Changing a nanobody against a DUF3870 domain-containing protein

The target was a DUF3870 domain-containing protein from Desulfovibrionaceae: MSNTSESCILIGGYAQPPKETAANFAYSILSCQLLINKKSHCVVHCHFNTISPLTSEYLNDMIFGYCFDNPIDPLLEKIQSHMYLSITSSVVHALRNAQERFKQIEIPD

The starting nanobody, numbered sequentially along its chain, was: DVQLVESGGGLVQPGGSLRLSCAASESIPNIDLDAWYRQGPGEQRELVAVILGGGTINYADSVKGRFTISRDNAKNMVYLLMSNLRPEDTAVYYCNRDDVGPWGQGTQVTVSS

The predicted pose of the binder on its target:
Amino acid sequence: MSNTSESCILIGGYAQPPKETAANFAYSILSCQLLINKKSHCVVHCHFNTISPLTSEYLNDMIFGYCFDNPIDPLLEKIQSHMYLSITSSVVHALRNAQERFKQIEIPD
Amino acid sequence: DVQLVESGGGLVQPGGSLRLSCAASESIPNIDLDAWYRQGPGEQRELVAVILGGGTINYADSVKGRFTISRDNAKNMVYLLMSNLRPEDTAVYYCNRDDVGPWGQGTQVTVSS
Repeated sequence: MSNTSESCILIGGYAQPPKETAANFAYSILSCQLLINKKSHCVVHCHFNTISPLTSEYLNDMIFGYCFDNPIDPLLEKIQSHMYLSITSSVVHALRNAQERFKQIEIPD
Repeated sequence: DVQLVESGGGLVQPGGSLRLSCAASESIPNIDLDAWYRQGPGEQRELVAVILGGGTINYADSVKGRFTISRDNAKNMVYLLMSNLRPEDTAVYYCNRDDVGPWGQGTQVTVSS
């Protein structure tokens, strides 16, 4: 019995948090998971393994609706201008990593 | 093939409200995603709101607090309730139900004083 979504794919992105930060001690790798609609290539939901749920929720609000057919730099600039945390650069790297992975995959029908 | 028909658009003044509807020509079992998109003049289609199969709802920042997406499974309908409309909400609105079928013709929303 299959319960998989036919509308979306899940893409991961990863980066190391800065050394000697709470994030690095807690999980060593910052990860994001982006749920992307296959037809539009837009992010419909995302999650980061941040220590605080507030941070992941804030990122979801900023990233929702980003479509991979568009340049990613405006999204990254928006994040950097609104998020002043030790992990901000790691978030940017994780998103670029996810974009690279998206470019390498072949979207299933 | 399932056809999607959007309706409920129209001309409205700033601050006004509209309710958009999305009908599918056939019942779609086990919906994993319902979404509304919009496309303004000369712009790319953008994602406005979604309901995921588990009940999670997300909105674009530009409409959060003003728009409400909902579904009525008994009637096989998806809605977008739009309030406090602004000129920048002017667009053709399109629905998507589980990626079935091609995009519909959309429904025009025009916000002008």

Every structure and binding outcome described here came from computational prediction, and none was measured.

Step 1. D98N and D99R, made together in CDR3, were computed to be favorable. Asp98 had hydrogen-bonded to the target's Ser7, which Asn98 only brushed. Asp99 had hydrogen-bonded to the target's Asn37 and rested against Ser7 and Lys39. The longer Arg99 lay along Glu6, Ser7, Lys38 and Asp109 and bonded to the backbone of Pro108 and Asp109, although it brought positive charge near Lys38. In the binder's CDR1, Asp32 gained hydrogen bonds to the target's backbone at Glu6 and Ser7, and Leu33 met Ser7. Neither change could be credited alone, and both entered the parent sequence, the best design so far.

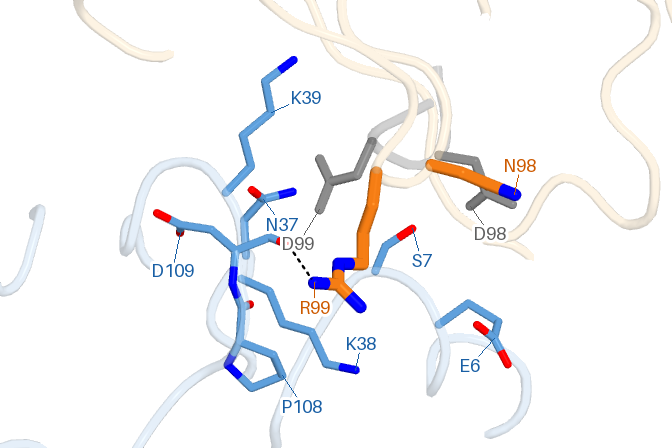
D98N and D99R, with old side chains in gray, new ones in orange, and target residues including Ser7, Asn37, Lys38 and Asp109 in blue. These views use one predicted model apiece and draw its polar contacts as dashes; the text follows the consensus of the predictions, so the two can differ.

Step 2. G53F, in CDR2, was computed to be unfavorable relative to the parent sequence. Gly53 had made no consistent contact, and Phe53 merely grazed the target's Asn3. The ring found little to bury itself against, and the loop may have missed glycine's flexibility. Gly53 stayed.

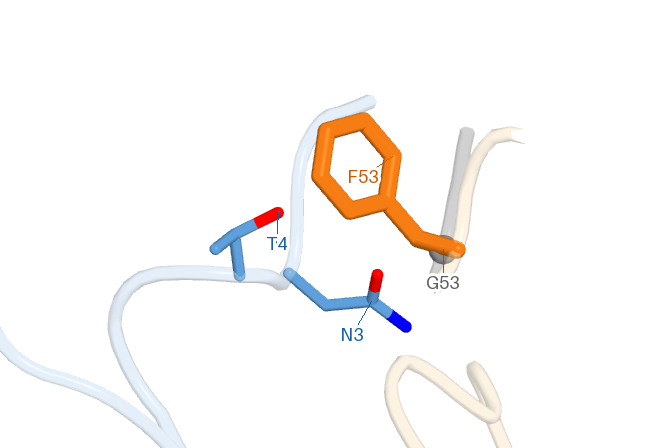
G53F beside the target's Asn3 and Thr4.

Step 3. Pairing D32L in CDR1 with Y59F in CDR2 gave a strongly unfavorable computed result. Asp32 had hydrogen-bonded to the target's Glu6 backbone and to both the backbone and side chain of Ser7, while Tyr59 had only skimmed Phe64. The variant could not be placed reliably on the target. Leucine's side chain cannot form hydrogen bonds, which made D32L the likelier cause, but the two changes were not separated. Both were dropped.

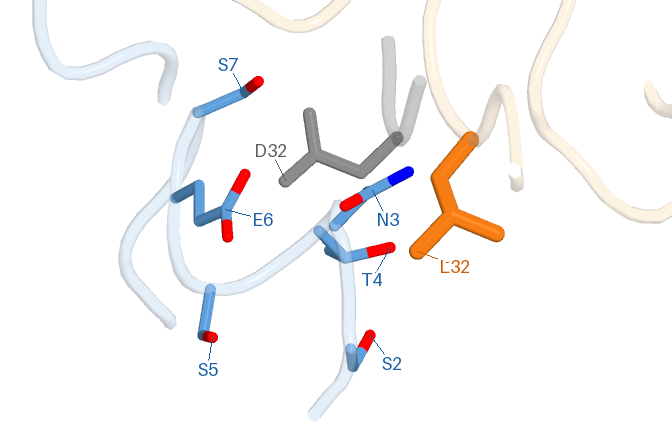
D32L beside target residues Ser2 through Ser7.

Step 4. V100G and P102E, both in CDR3, were computed to be neutral. Each position had only glancing contact with the target's Lys39, before and after. Glu102 formed no salt bridge with that lysine, a reminder that opposite charges can be neighbors without pairing. The parent sequence was retained.

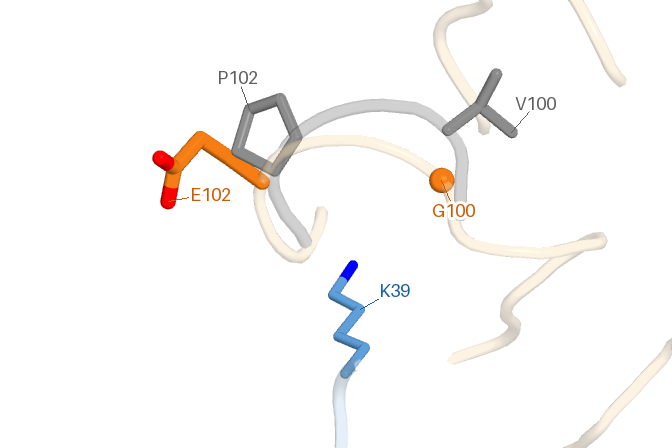
V100G and P102E near the target's Lys39.

Step 5. On its own, D32Y was computed to be strongly unfavorable. No dependable binding arrangement emerged, so the tyrosine's contacts could not be read. Its bulky ring presumably could not reproduce the close hydrogen bonding of Asp32 to the target's Glu6 and Ser7. Aspartate remained.

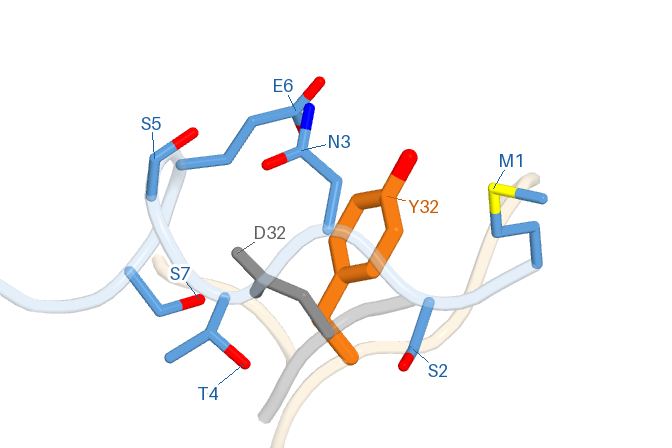
D32Y alongside target residues Met1 through Ser7.

Step 6. For T56L, in CDR2, the computed effect was unfavorable. Thr56 had scarcely reached the target's His45. Leu56 packed against it, but the binder's Leu52 lost its own contact with that histidine. The new side chain seemed to displace an existing interaction, and it was not kept.

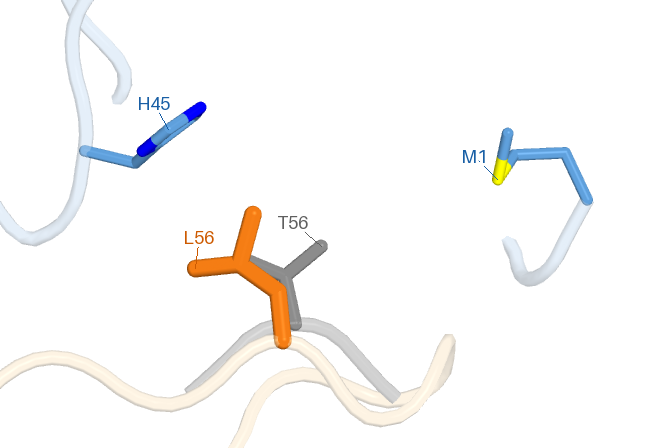
T56L with the target's Met1 and His45.

Step 7. N58D, also in CDR2, proved strongly unfavorable in the computation. Asn58 had hydrogen-bonded to the target's Val44 backbone, His45 and Asn60 while lying against Phe64. With Asp58, no trustworthy complex was predicted. Aspartate is nearly the same shape as asparagine, but it cannot donate a side-chain hydrogen bond and its charge is costly to bury. Either difference could have mattered, and Asn58 was preserved.

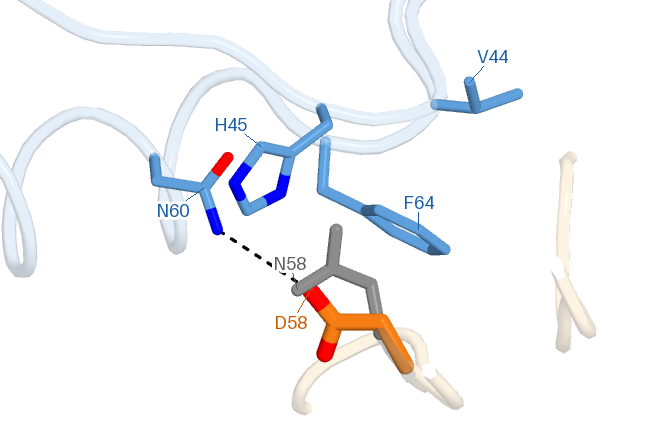
N58D among the target's Val44, His45, Asn60 and Phe64.

Step 8. Together, L33G in CDR1 and R99H in CDR3 were computed to be strongly unfavorable. Leu33 had rested on the target's Ser7 and Val44, and Arg99 had stretched from Glu6 and Lys38 to Asp109. The variant's position on the target was too uncertain to interpret. Glycine removed a hydrophobic side chain and histidine lacked arginine's reach, but the blame could not be divided. Neither was carried forward.

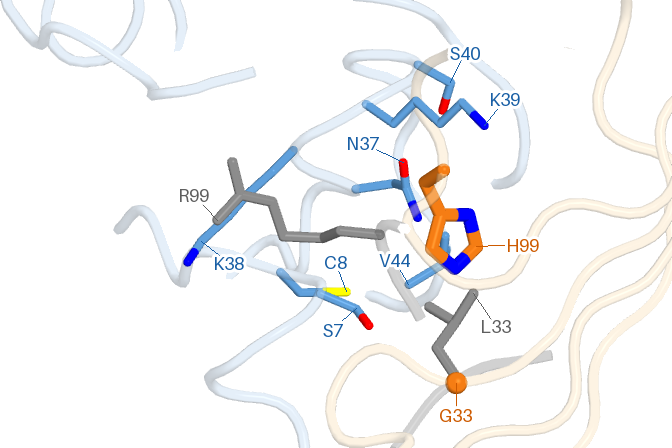
L33G and R99H laid onto the parent's pose, near the target's Ser7, Asn37, Lys38, Lys39 and Val44.

Step 9. The CDR2 change L52I was computed to be unfavorable. Ile52 touched the same target residues as Leu52 had: Leu35, Val44 and His45. Elsewhere, however, the binder's Asp32 lost its bond to the target's Glu6 backbone, and the binder's Asn58 lost its bond to the target's Asn60. Isoleucine branches closer to the backbone and may have shifted how the loops sat. Leucine stayed.

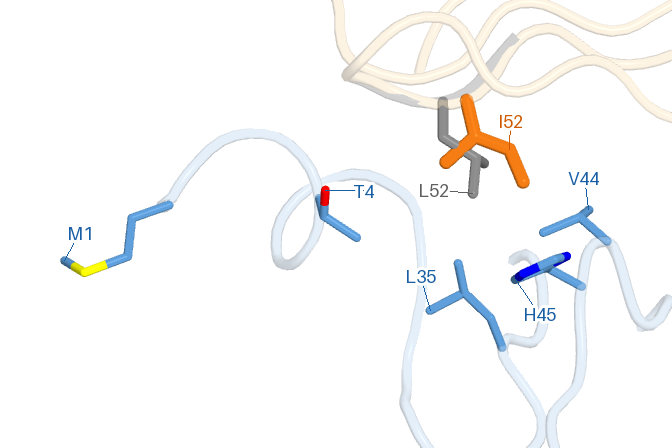
L52I against the target's Leu35, Val44 and His45.

Step 10. V50A, in CDR2, made little computed difference. Val50 had packed against the target's Val44 and Phe64, whereas the smaller Ala50 reached only Phe64. The binder's Leu33 meanwhile picked up the target's Asn37, perhaps offsetting the loss. The position tolerated a smaller nonpolar residue, but the parent sequence kept valine.

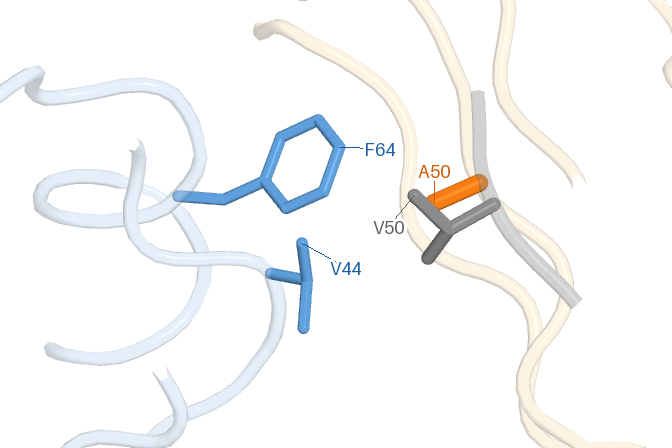
V50A facing the target's Val44 and Phe64.

Step 11. A strongly unfavorable result was computed for D32E combined with the CDR3 change N96K. Asp32 had been bonded to the target's Glu6 and Ser7, and Asn96 had sat at the fringe of Asn37 and Lys39. The variant yielded no credible binding geometry. Glutamate may have been too long for aspartate's bonds, or Lys96 may have been repelled by the target's Lys39. Both changes were discarded.

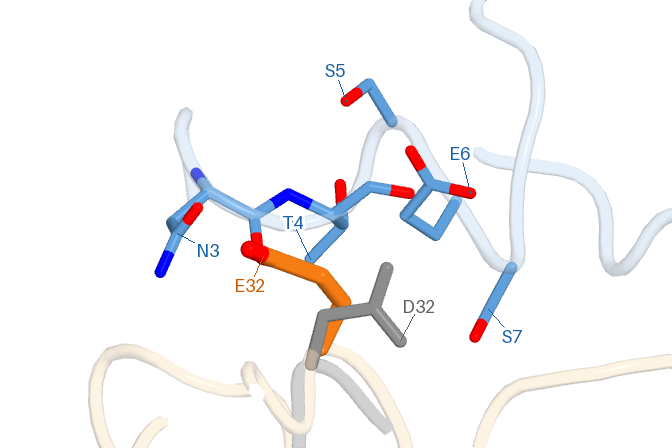
D32E laid onto the parent's pose, beside target residues Asn3 through Ser7.

Step 12. D32Q was computed to be unfavorable. In place of aspartate's bonds to the target's Glu6 and Ser7, Gln32 lay against Asn3 and Thr4 and hydrogen-bonded to Thr4. The binder's Leu33 also came away from the target's Val44. A bond farther toward the target's N-terminus apparently did not make up for those lost, and Asp32 was kept.

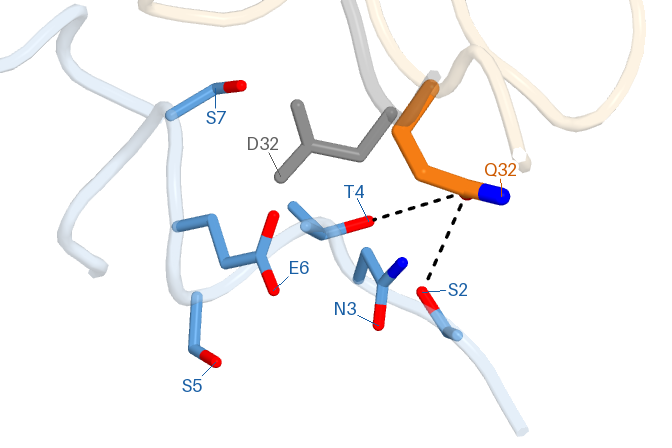
D32Q beside target residues Ser2 through Ser7.

Step 13. With D32F, the computed outcome was unfavorable. Phe32 settled against the target's Thr4, Cys8 and Leu35, giving up the hydrogen bonds to Glu6 and Ser7. Even with nonpolar partners for the ring, packing seemed a poor trade for aspartate's polar contacts. The parent sequence stood.

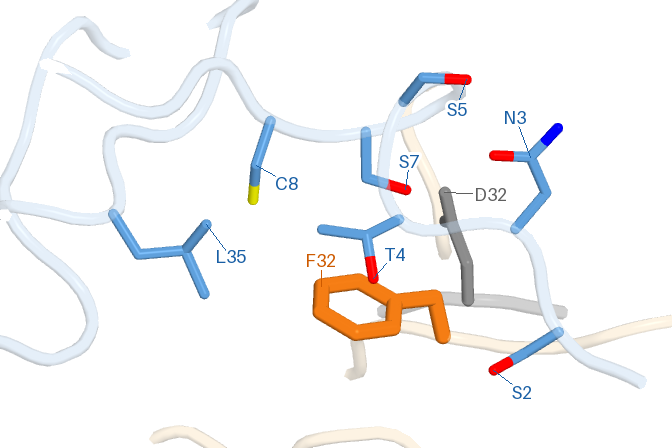
D32F near the target's Thr4, Ser7, Cys8 and Leu35.

Step 14. T56I was computed to be neutral. Ile56 turned threonine's faint contact with the target's His45 into packing, and unlike Leu56 it left the binder's Leu52 in touch with that histidine. Isoleucine branches at the same carbon as threonine, which may explain the tolerance. The added contact brought no predicted gain, so Thr56 remained.

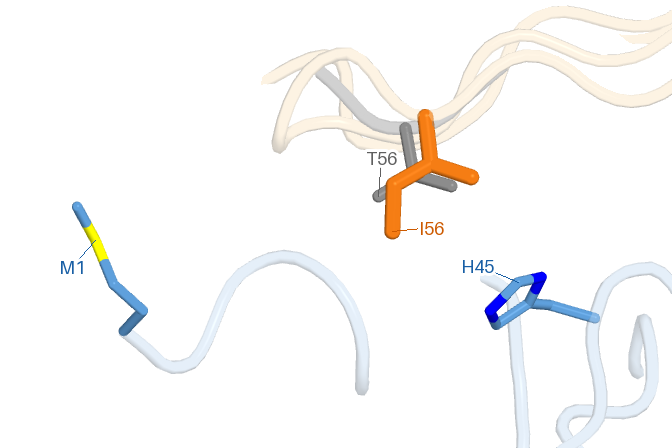
T56I with the target's Met1 and His45.

Step 15. R99N, in CDR3, was computed to be strongly favorable. Arg99 had reached out to the target's Pro108 and Asp109 while passing close to the positive Lys38. Asn99 instead hydrogen-bonded to the target's Ser7 backbone and Asn37 and rested against Lys39. A compact, neutral amide plausibly suited this polar spot by bonding locally without charge repulsion. Although the binder's Leu33 lost contact with the target's Val44, this variant became the parent sequence.

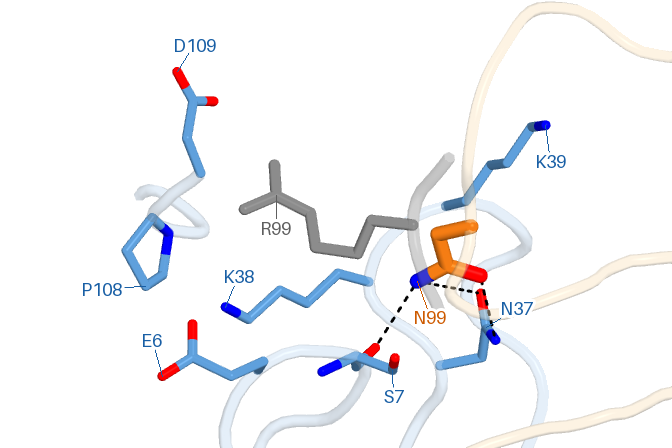
R99N among the target's Ser7, Asn37, Lys38, Lys39 and Asp109.

Step 16. In the new parent sequence, D32Y with the CDR2 change G54Q was computed to be unfavorable. Asp32 now lay against the target's Asn3 and Thr4 and bonded to both the backbone and side chain of Ser7. Tyr32 packed along Asn3, Thr4, Glu6 and Ser7 and bonded to the Asn3 backbone and Ser7 side chain, but lost the Ser7 backbone bond. Gly54 had grazed the target's Ser2, while Gln54 found no lasting partner. The lost bond may have mattered, though G54Q could have contributed. Neither change was adopted.

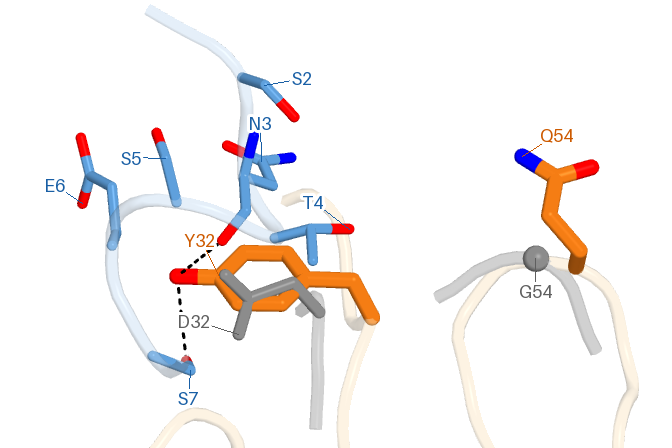
D32Y and G54Q near target residues Ser2 through Ser7.

Step 17. N99S had an unfavorable computed effect. Ser99 kept the hydrogen bonds to the target's Ser7 backbone and Asn37, but packed against Ser7 instead of Lys39. The binder's Asn98 gained a bond from its backbone to Ser7, while its Ala60 lost contact with the target's Phe64. Serine may have been too small to fill the space beside Lys39, and Asn99 stayed.

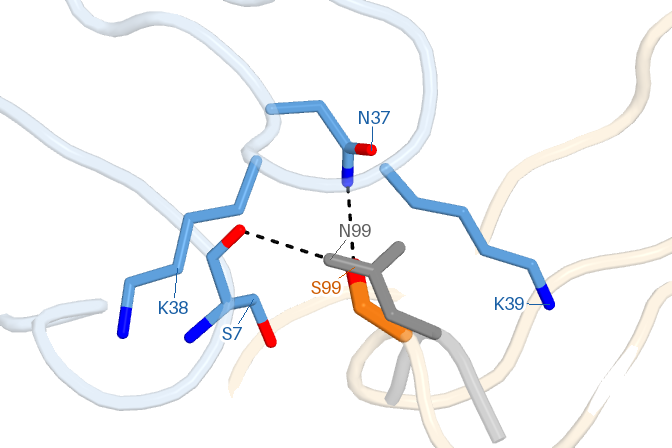
N99S with the target's Ser7, Asn37, Lys38 and Lys39.

The best design came from step 15 and differed from the start by D98N and D99N. Its computed binding was far more favorable than the start's, with moderate confidence in the predicted interface. Its sequence was: DVQLVESGGGLVQPGGSLRLSCAASESIPNIDLDAWYRQGPGEQRELVAVILGGGTINYADSVKGRFTISRDNAKNMVYLLMSNLRPEDTAVYYCNRNNVGPWGQGTQVTVSS

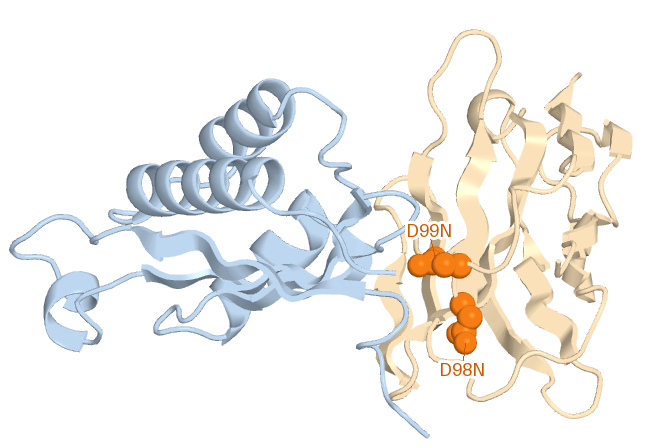
The final complex, with the target in pale blue, the binder in pale orange and side chains that differ from the start as orange spheres.

The predictions favored short polar side chains around the target's Ser7 and Asn37. At binder position 32, aspartate outperformed every variant carrying a longer or more hydrophobic residue. At position 99, asparagine outperformed both arginine and serine. They also favored Asn58 as a neutral hydrogen-bonding partner for the target's Val44 backbone, His45 and Asn60, and leucine over isoleucine at position 52.

The modelled interface also drew on framework residues that were never varied. The binder's Leu47 and Ala60 covered the target's Phe64, while its Tyr37, Gln44 and Trp103 met the target's Ser40, Asn70 and Lys39, respectively. The binder's Asp61 and Lys64 formed salt bridges with the target's Lys78 and Asp61.

Binder positions 50, 100 and 102 tolerated the changes tried, and position 56 accepted isoleucine. The predictions argued against a negative charge at 58, phenylalanine at 53, leucine at 56, and any trade of Asp32's hydrogen bonds for extra bulk.